Reading a minibinder's interface with a VapC toxin

The target, a type II toxin-antitoxin system VapC family toxin from Moraxella boevrei: MTGFLLDTNACILFLNGKSEPLQQKITQNLADIYLCDIVIMELFYGAYKSQHVAKNLAKVESFSKMFPILTFNEQIAKISGEIRANLAKQGTPIGAYDVLIASTALYYDKIVITHNVKEFSRVTPLAWQDWQMEN

The starting binder, 71 residues long: MSSKEEEMAKIIKLLQFGVDGIEDEVLDGEESKEEAIEDLKDKLEFLKEVGVSEDHKLVKHAKAVLEEFQQ

Modelled complex:
Amino acid sequence: MTGFLLDTNACILFLNGKSEPLQQKITQNLADIYLCDIVIMELFYGAYKSQHVAKNLAKVESFSKMFPILTFNEQIAKISGEIRANLAKQGTPIGAYDVLIASTALYYDKIVITHNVKEFSRVTPLAWQDWQMEN
Amino acid sequence: MSSKEEEMAKIIKLLQFGVDGIEDEVLDGEESKEEAIEDLKDKLEFLKEVGVSEDHKLVKHAKAVLEEFQQ
């Protein structure tokens, strides 16, 4: 079953009402959308640092209940360590949380939905799509 | 509730996040009213395209916010 893991920035953009193509893709693929623990943590970080903490916490809680959440585990930790080491050896590191998101997607065989194509494309054999681009 | 009704309810809830987000961005000073007017018009068009009734509370709310920002 094909599945799509939204990265953090896609979630934020969607929650702010931005990007018509992203909205269309999310609604078209509603049954196949996933979040993960790392994305959820980053959304809560954004809520805790915001001007309206209580309101934004409630928003993140409500949003996270709409989709299944892929859980981090020891096998993903092992995958993350390997990917991070390989990227460092190549001189092409990516953000630490992006490594964890990519590793989660690899473990669960999901396609990462991201506009940060330059970084996620460095992770092989990760499948990714950019839903902010018009078809 | 049928599978189609469940899907529509999810779509409406997702679009609610977008409408509320646009309103909040203006109130927080992160987005201009001019940008928000265009974003709200796009949301209203999408609600119509997916078949949400003009009488639905989300449509009424989005129209009210749009009207307020146009003043």
């Amino acid at each position: 079953m094909t599945g799509f893991l939204l990265d953090t920035n896609a979630c934020i953009l969607f929650l702010n009402g931005k990007s018509e193509p992203l909205q269309q893709k999310i609604t078209q693929n509603l049954a196949d959308i996933y979040l993960c623990d790392i994305v959820i943590m980053e959304l809560f970080y954004g809520a805790y640092k915001s001007q309206h903490v209580a309101k934004n916490l409630a928003k993140v809680e409500s949003f996270s209940k709409m989709f299944p959440i892929l859980t981090f585990n020891e096998q993903i930790a092992k995958i993350s360590g390997e990917i991070r080491a390989n990227l460092a050896k190549q001189g092409t590191p990516i953000g630490a949380y992006d490594v964890l998101i990519a590793s989660t997607a690899l473990y669960y065989d999901k396609i990462v939905i991201t506009h940060n194509v330059k970084e996620f494309s460095r992770v092989t054999p990760l499948a990714w799509q950019d839903w902010q681009m018009e078809n | 509730m049928s599978s189609k009704e469940e899907e529509m309810a999810k779509i409406i809830k997702l679009l609610q996040f977008g409408v509320d987000g646009i309103e909040d961005e203006v109130l927080d000073g992160e987005e201009s009213k001019e940008e928000a007017i265009e974003d709200l018009k796009d949301k209203l068009e999408f609600l119509k395209e997916v078949g949400v009734s003009e009488d639905h509370k989300l449509v009424k709310h989005a129209k009210a916010v749009l009207e307020e920002f146009q003043q």

The site includes a nonpolar patch (target Phe14, Leu15, Leu30, Phe63, Met66 and Phe67), a stretch from Asn16 through Gly17 and Lys18 to Glu20 and Gln23, and the positively charged Lys55 and Lys59. The binder meets it mainly with its first two helices. All structures and binding effects here are model predictions, so experiments might show something different.

Each mutant is made from, and compared with, the parent sequence, meaning the best design so far. Changes always refer to binder positions.

Is the E31K mutant predicted to bind worse than the parent sequence?

Result: Yes, far worse. Binder Glu31, in a loop, forms a salt bridge with target Lys18. Lysine finds no lasting partner, and binder Asp39 also loses its bridge to Lys18, although Glu25 gains one. Placing a positive charge near the target's lysine is the likely problem.

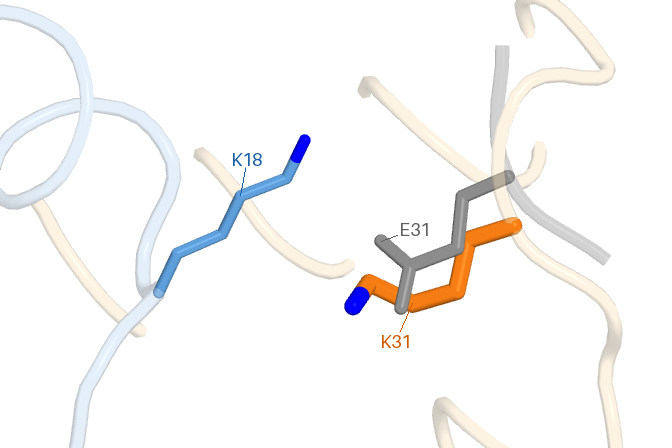
E31K beside target Lys18, with the old side chain in gray, the new one in orange and the target in blue. Throughout, dashed lines are the polar contacts of just the one model drawn; the text follows the consensus of the predictions, so the two can differ.

How does E25Q stack up against the parent sequence on predicted binding?

Result: Ahead of it. Glutamate and glutamine at this first-helix position both rest against target Asn16, so the contacts do not explain the gain. A neutral amide may be easier to shield from water than a charged carboxylate. E25Q joins the parent sequence.

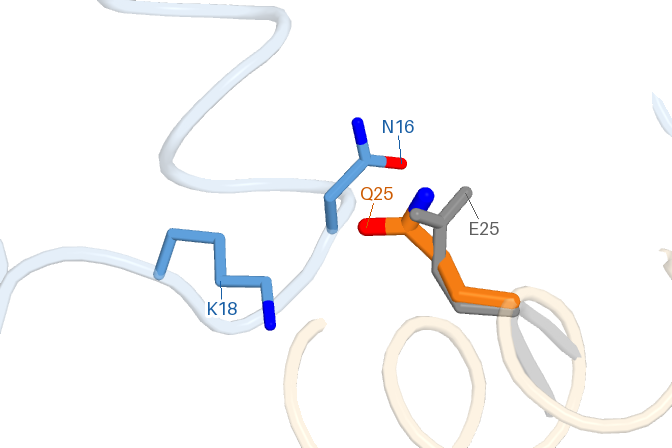
E25Q with target Asn16 and Lys18.

Do G18N, G21S, I22Y and D28S together leave predicted binding better or worse?

Result: Worse. The new first-helix side chains do make hydrogen bonds: Asn18 to the backbone of target Phe14 and Leu15, Ser21 to target Asn16, and Tyr22 to the backbone of target Gly17. However, Ser28 gives up the aspartate's bond to target His52, and binder Leu14 and Leu15 lose contact with target Leu30 and Gln23, respectively. No single change can be blamed, but extra hydrogen bonds evidently do not guarantee a gain.

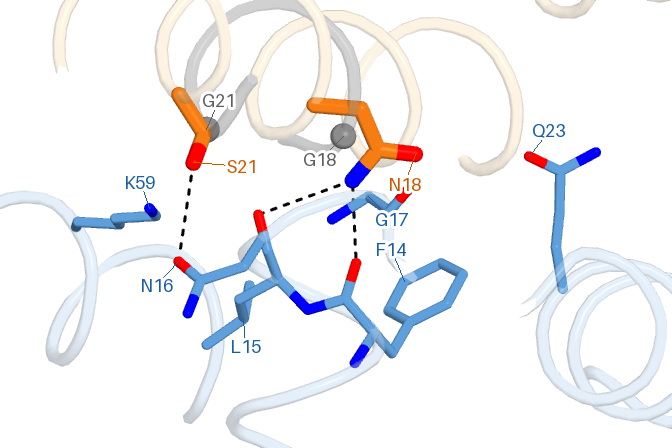
G18N and G21S near target Phe14, Leu15, Asn16 and Gly17.

Tighter or looser binding in the model after G18A?

Result: Tighter. Like the glycine, binder Ala18 only grazes the target from Phe14 to Gly17. Nearby packing shifts, with binder Ile11 replacing Leu14 against target Leu30, and Leu14 reaching target Phe63. Alanine favors a helix more than glycine does and may steady the first helix while adding little bulk. G18A is carried forward.

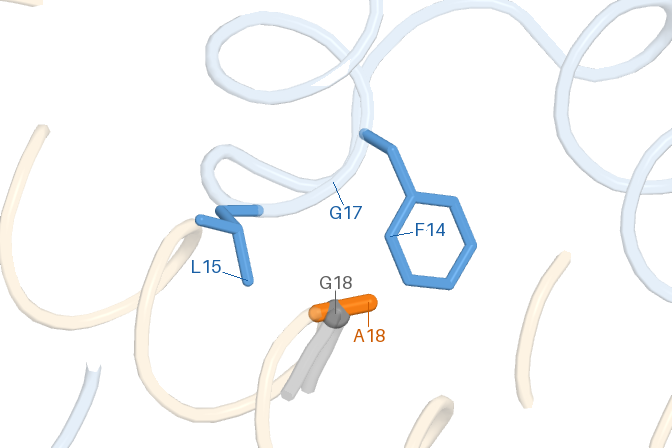
G18A facing target Phe14, Leu15 and Gly17.

Is predicted binding preserved, improved or reduced following L14M?

Result: Greatly reduced. Binder Leu14 sits among target Phe14, Phe63, Met66 and Phe67, and methionine touches the same residues, so contacts alone do not account for the drop. Branched leucine may fit this patch more snugly than a long, flexible side chain.

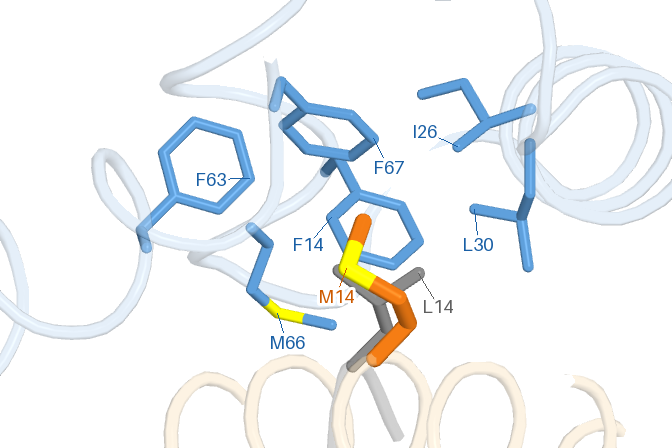
L14M among target Phe14, Ile26, Leu30, Phe63, Met66 and Phe67.

Would you expect E7T to destabilize the complex?

Result: No, predicted stability stays about the same. Binder Glu7, early in the first helix, only brushes target Thr27 and Leu30, and threonine still brushes Leu30. This edge position seems to contribute little, and the parent keeps Glu7.

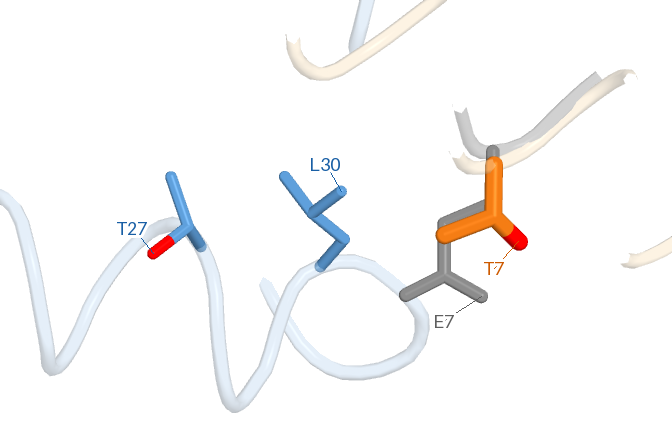
E7T near target Thr27 and Leu30.

Is the D20N mutant predicted to bind worse than the parent sequence?

Result: No, they are comparable. Binder Asp20 forms salt bridges with target Lys55 and Lys59, which neutral asparagine loses. Binder Asp24, one helical turn away, picks up Lys59 and may compensate. The change is not kept.

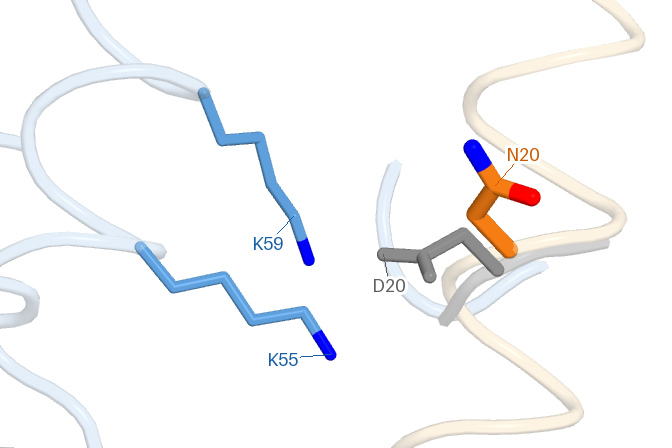
D20N with target Lys55 and Lys59.

How does D39A stack up against the parent sequence on predicted binding?

Result: Roughly level. Binder Asp39, in the second helix, pairs with target Lys18, whereas alanine merely skims target Gly17. That salt bridge appears dispensable, perhaps because binder Glu31 also serves Lys18. The parent stays as it is.

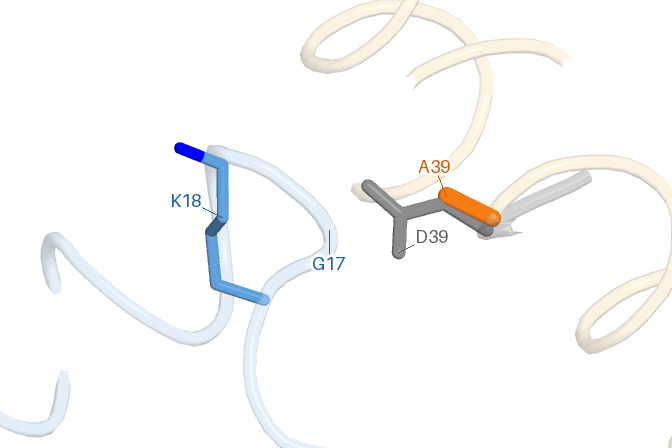
D39A near target Gly17 and Lys18.

Do M8L, K10M, D39L and D42H together leave predicted binding better or worse?

Result: Better. Binder position 8 has no persistent target contact before or after. Met10 keeps the lysine's packing against target Leu30 and Met66, though it loses Phe67 and a hydrogen bond to the Met66 backbone. Leu39 lies against target Lys18 in place of a salt bridge. His42 rests on target Glu20, where aspartate had put two negative charges close together.

Relieving that repulsion and removing a charge beside the nonpolar patch are both plausible benefits, but their effects cannot be separated. All four changes enter the parent sequence.

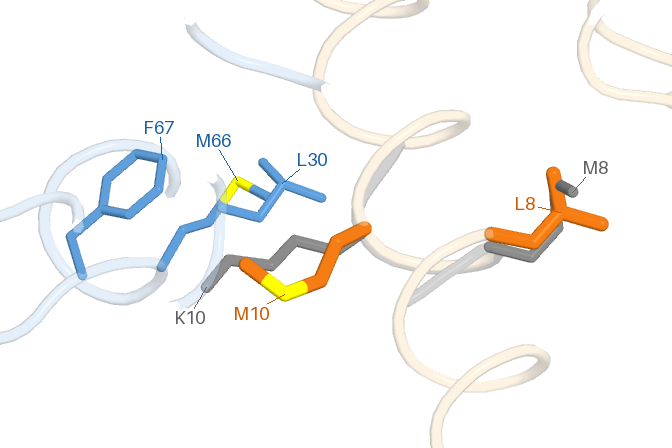
K10M and M8L, with target Leu30, Met66 and Phe67.

Tighter or looser binding in the model after I22V?

Result: Neither, really. Both branched side chains lie against target Gly17, so the shorter one seems sufficient, even though binder Lys43 loses some packing on target Gln23. The parent retains Ile22.

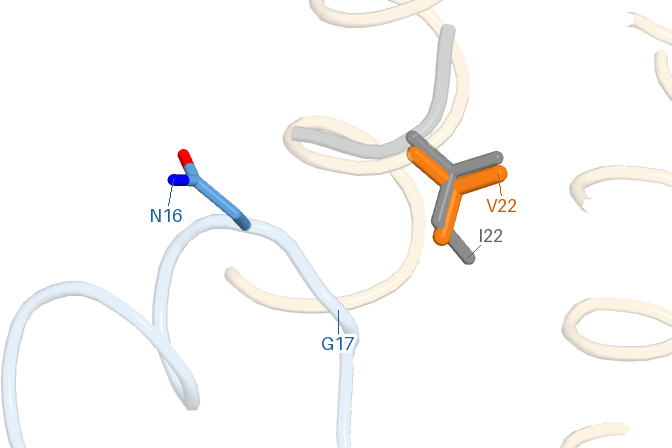
I22V beside target Asn16 and Gly17.

Is predicted binding preserved, improved or reduced following I11H, K13S, L14F and D24P?

Result: Greatly reduced, and the model cannot place the binder reliably. In the parent, Ile11 covers target Thr27 and Leu30, Lys13 hydrogen-bonds to target Ser62, Leu14 fills the nonpolar patch and Asp24 pairs with target Lys55. Phenylalanine could crowd the patch and proline could disrupt the first helix, but neither is tested alone.

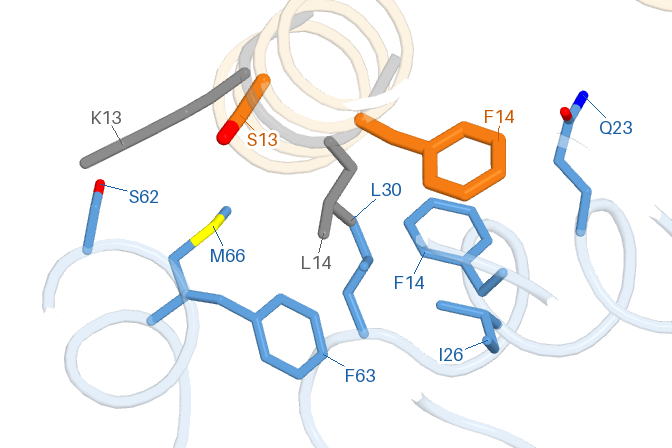
L14F and K13S overlaid on the parent's pose, near target Phe14, Ser62, Phe63 and Met66.

Would you expect E31Q to destabilize the complex?

Result: No, its stability likely stays the same. Glutamine in the binder's loop loses the salt bridge and makes only marginal contact with target Lys18. This suggests that E31K suffered more from adding a positive charge than from losing the bridge, although its parent was different. Glu31 stays.

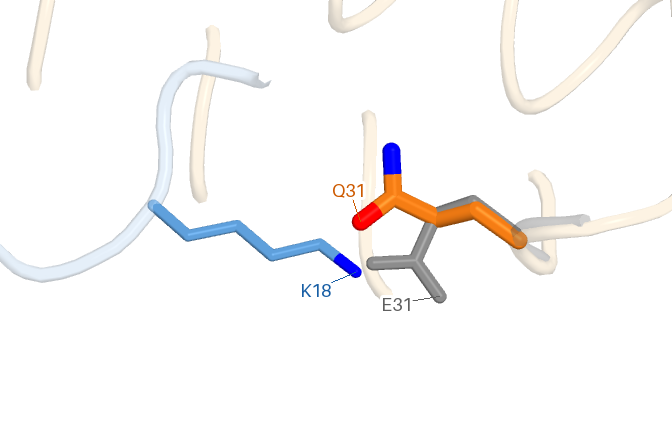
E31Q beside target Lys18.

Is the G21M mutant predicted to bind worse than the parent sequence?

Result: Yes, far worse, with no dependable bound arrangement. Binder Gly21 lies just off target Leu15, Asn16 and Lys59. The first helix probably passes too close here to leave room for methionine, so a residue with little contact can still matter by being small.

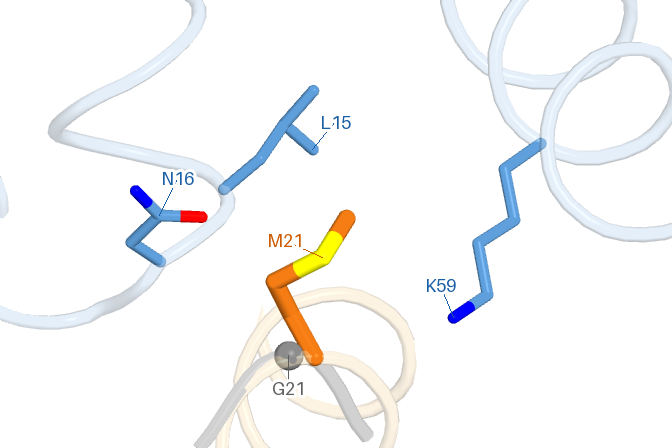
G21M with target Leu15, Asn16 and Lys59.

How does E38R stack up against the parent sequence on predicted binding?

Result: Roughly level. Binder Glu38, in the second helix, has no regular partner on the target, while arginine reaches target Glu20. The new salt bridge may gain little because water competes for exposed charges. It is not carried forward.

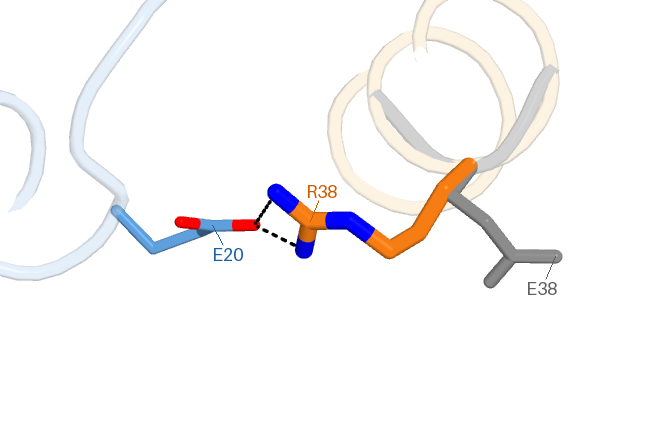
E38R with target Glu20.

Do M10F, F17Y, L39Y and K43N together leave predicted binding better or worse?

Result: Much worse. Binder Phe10 adds contact with target Phe67, and Tyr39 stays against target Lys18. Asn43 keeps the lysine's hydrogen bonds to target Gly17 and Gln23 but loses its packing there. Binder Tyr17 retains target Lys59 and Ser62, yet loses Leu15, Phe63, Met66 and a backbone hydrogen bond to Lys59. A hydroxyl poorly suited to this nonpolar surface is a reasonable suspect, though the other changes may share the blame.

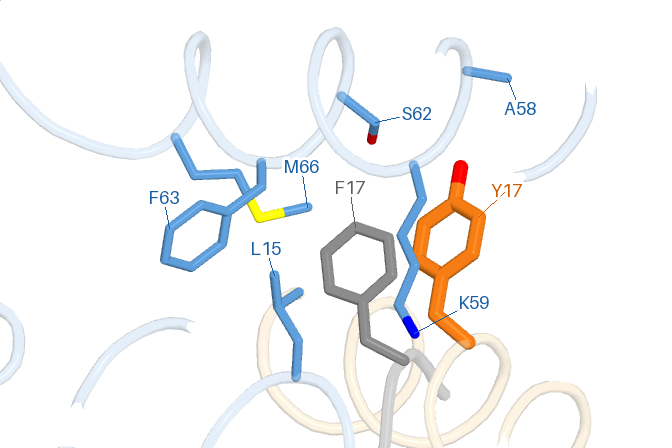
F17Y among target Leu15, Lys59, Ser62, Phe63 and Met66.

Tighter or looser binding in the model after Q25R?

Result: Looser. Arginine keeps the glutamine's contact with target Asn16 and adds a hydrogen bond to its backbone, but brings a positive charge close to target Lys18. Binder Leu14 also loses target Phe67, and binder Phe17 loses target Ser62 and Met66. Repulsion and poorer packing probably outweigh the new bond, so Gln25 remains.

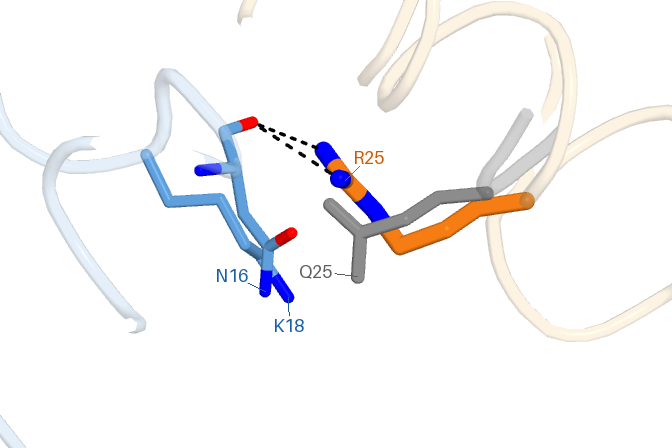
Q25R with target Asn16 and Lys18.

Is predicted binding preserved, improved or reduced following H61F?

Result: Preserved. Position 61 is in the binder's third helix, where neither side chain engages the target. Binder Lys13 loses its hydrogen bond to target Ser62 at no apparent cost. The parent is unchanged.

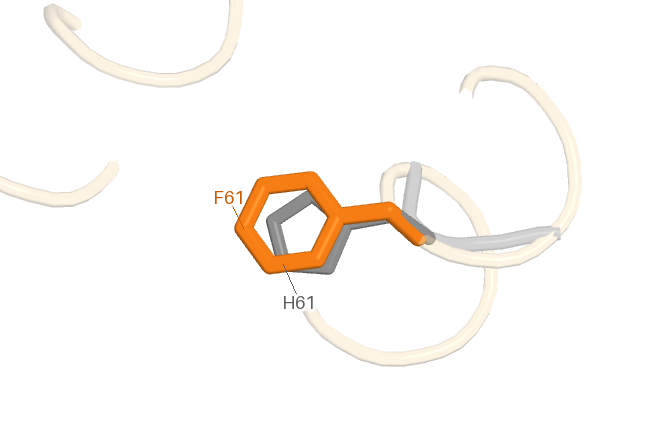
H61F, with no target residue close enough to draw.

Would you expect L14A, F17V, I22M and Q25H together to destabilize the complex?

Result: Yes, it is likely to be severely destabilized, and no reliable pose emerges. Shrinking binder Leu14 and Phe17 presumably leaves much of the patch around target Phe63 and Met66 uncovered. The changes at positions 22 and 25, which face target Gly17 and Asn16 in the parent, may also contribute.

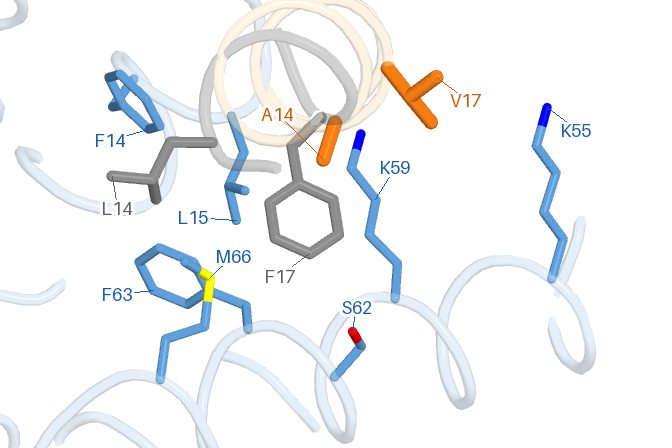
F17V and L14A overlaid on the parent's pose, near target Phe14, Leu15, Phe63 and Met66.

Is the mutant with I11S, I22Y, Q25N and F46Q predicted to bind worse than the parent sequence?

Result: Yes, far worse, and its position on the target is uncertain. In the parent, Ile11 packs against target Thr27 and Leu30, and Phe46 against target Gln23 and Thr27. Polar replacements may weaken that cover, while tyrosine may be too bulky beside target Gly17 and asparagine shortens the reach toward target Asn16. Their separate effects are unknown.

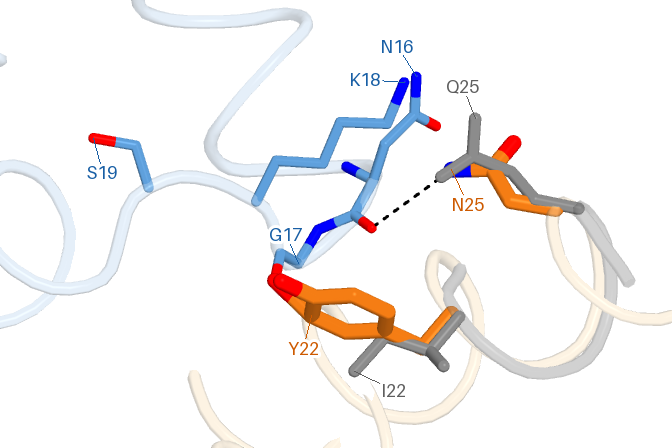
I22Y and Q25N near target Asn16, Gly17, Lys18 and Ser19.

The best design carries M8L, K10M, G18A, E25Q, D39L and D42H. It is predicted to bind far better than the starting binder, with a confidently modelled interface.

Its sequence: MSSKEEELAMIIKLLQFAVDGIEDQVLDGEESKEEAIELLKHKLEFLKEVGVSEDHKLVKHAKAVLEEFQQ

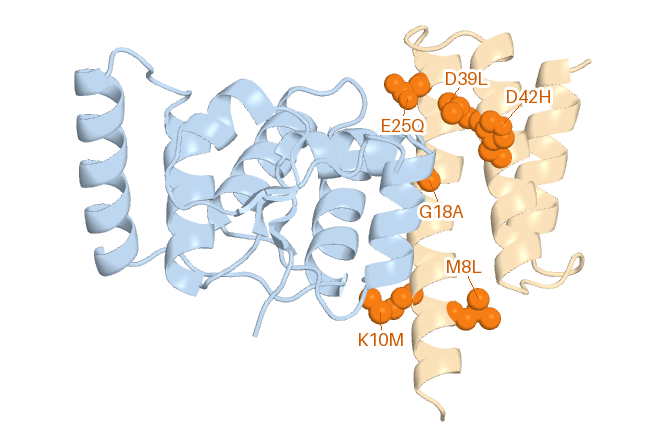
The final complex, with the target in pale blue, the binder in pale orange and the side chains that differ from the start as orange spheres.

For this target, the predictions favor a nonpolar core of binder Leu14 and Phe17 against the patch around target Phe63 and Met66, flanked by Met10, Ile11 and Phe46. The evidence is most direct for Leu14, where even methionine fares badly. They also favor small residues where the first helix runs close to the target, with alanine at 18 and glycine at 21, along with isoleucine or valine at 22 and neutral glutamine at 25.

Around the rim, the best design pairs Asp24 with target Lys55, holds target Gly17 and Gln23 with Lys43, and sets Leu39 and His42 against target Lys18 and Glu20. The salt bridges from positions 20, 31 and 39 each appear expendable. The predictions argue against positive charge near target Lys18, bulk at position 21, and trading nonpolar packing for extra polar contacts.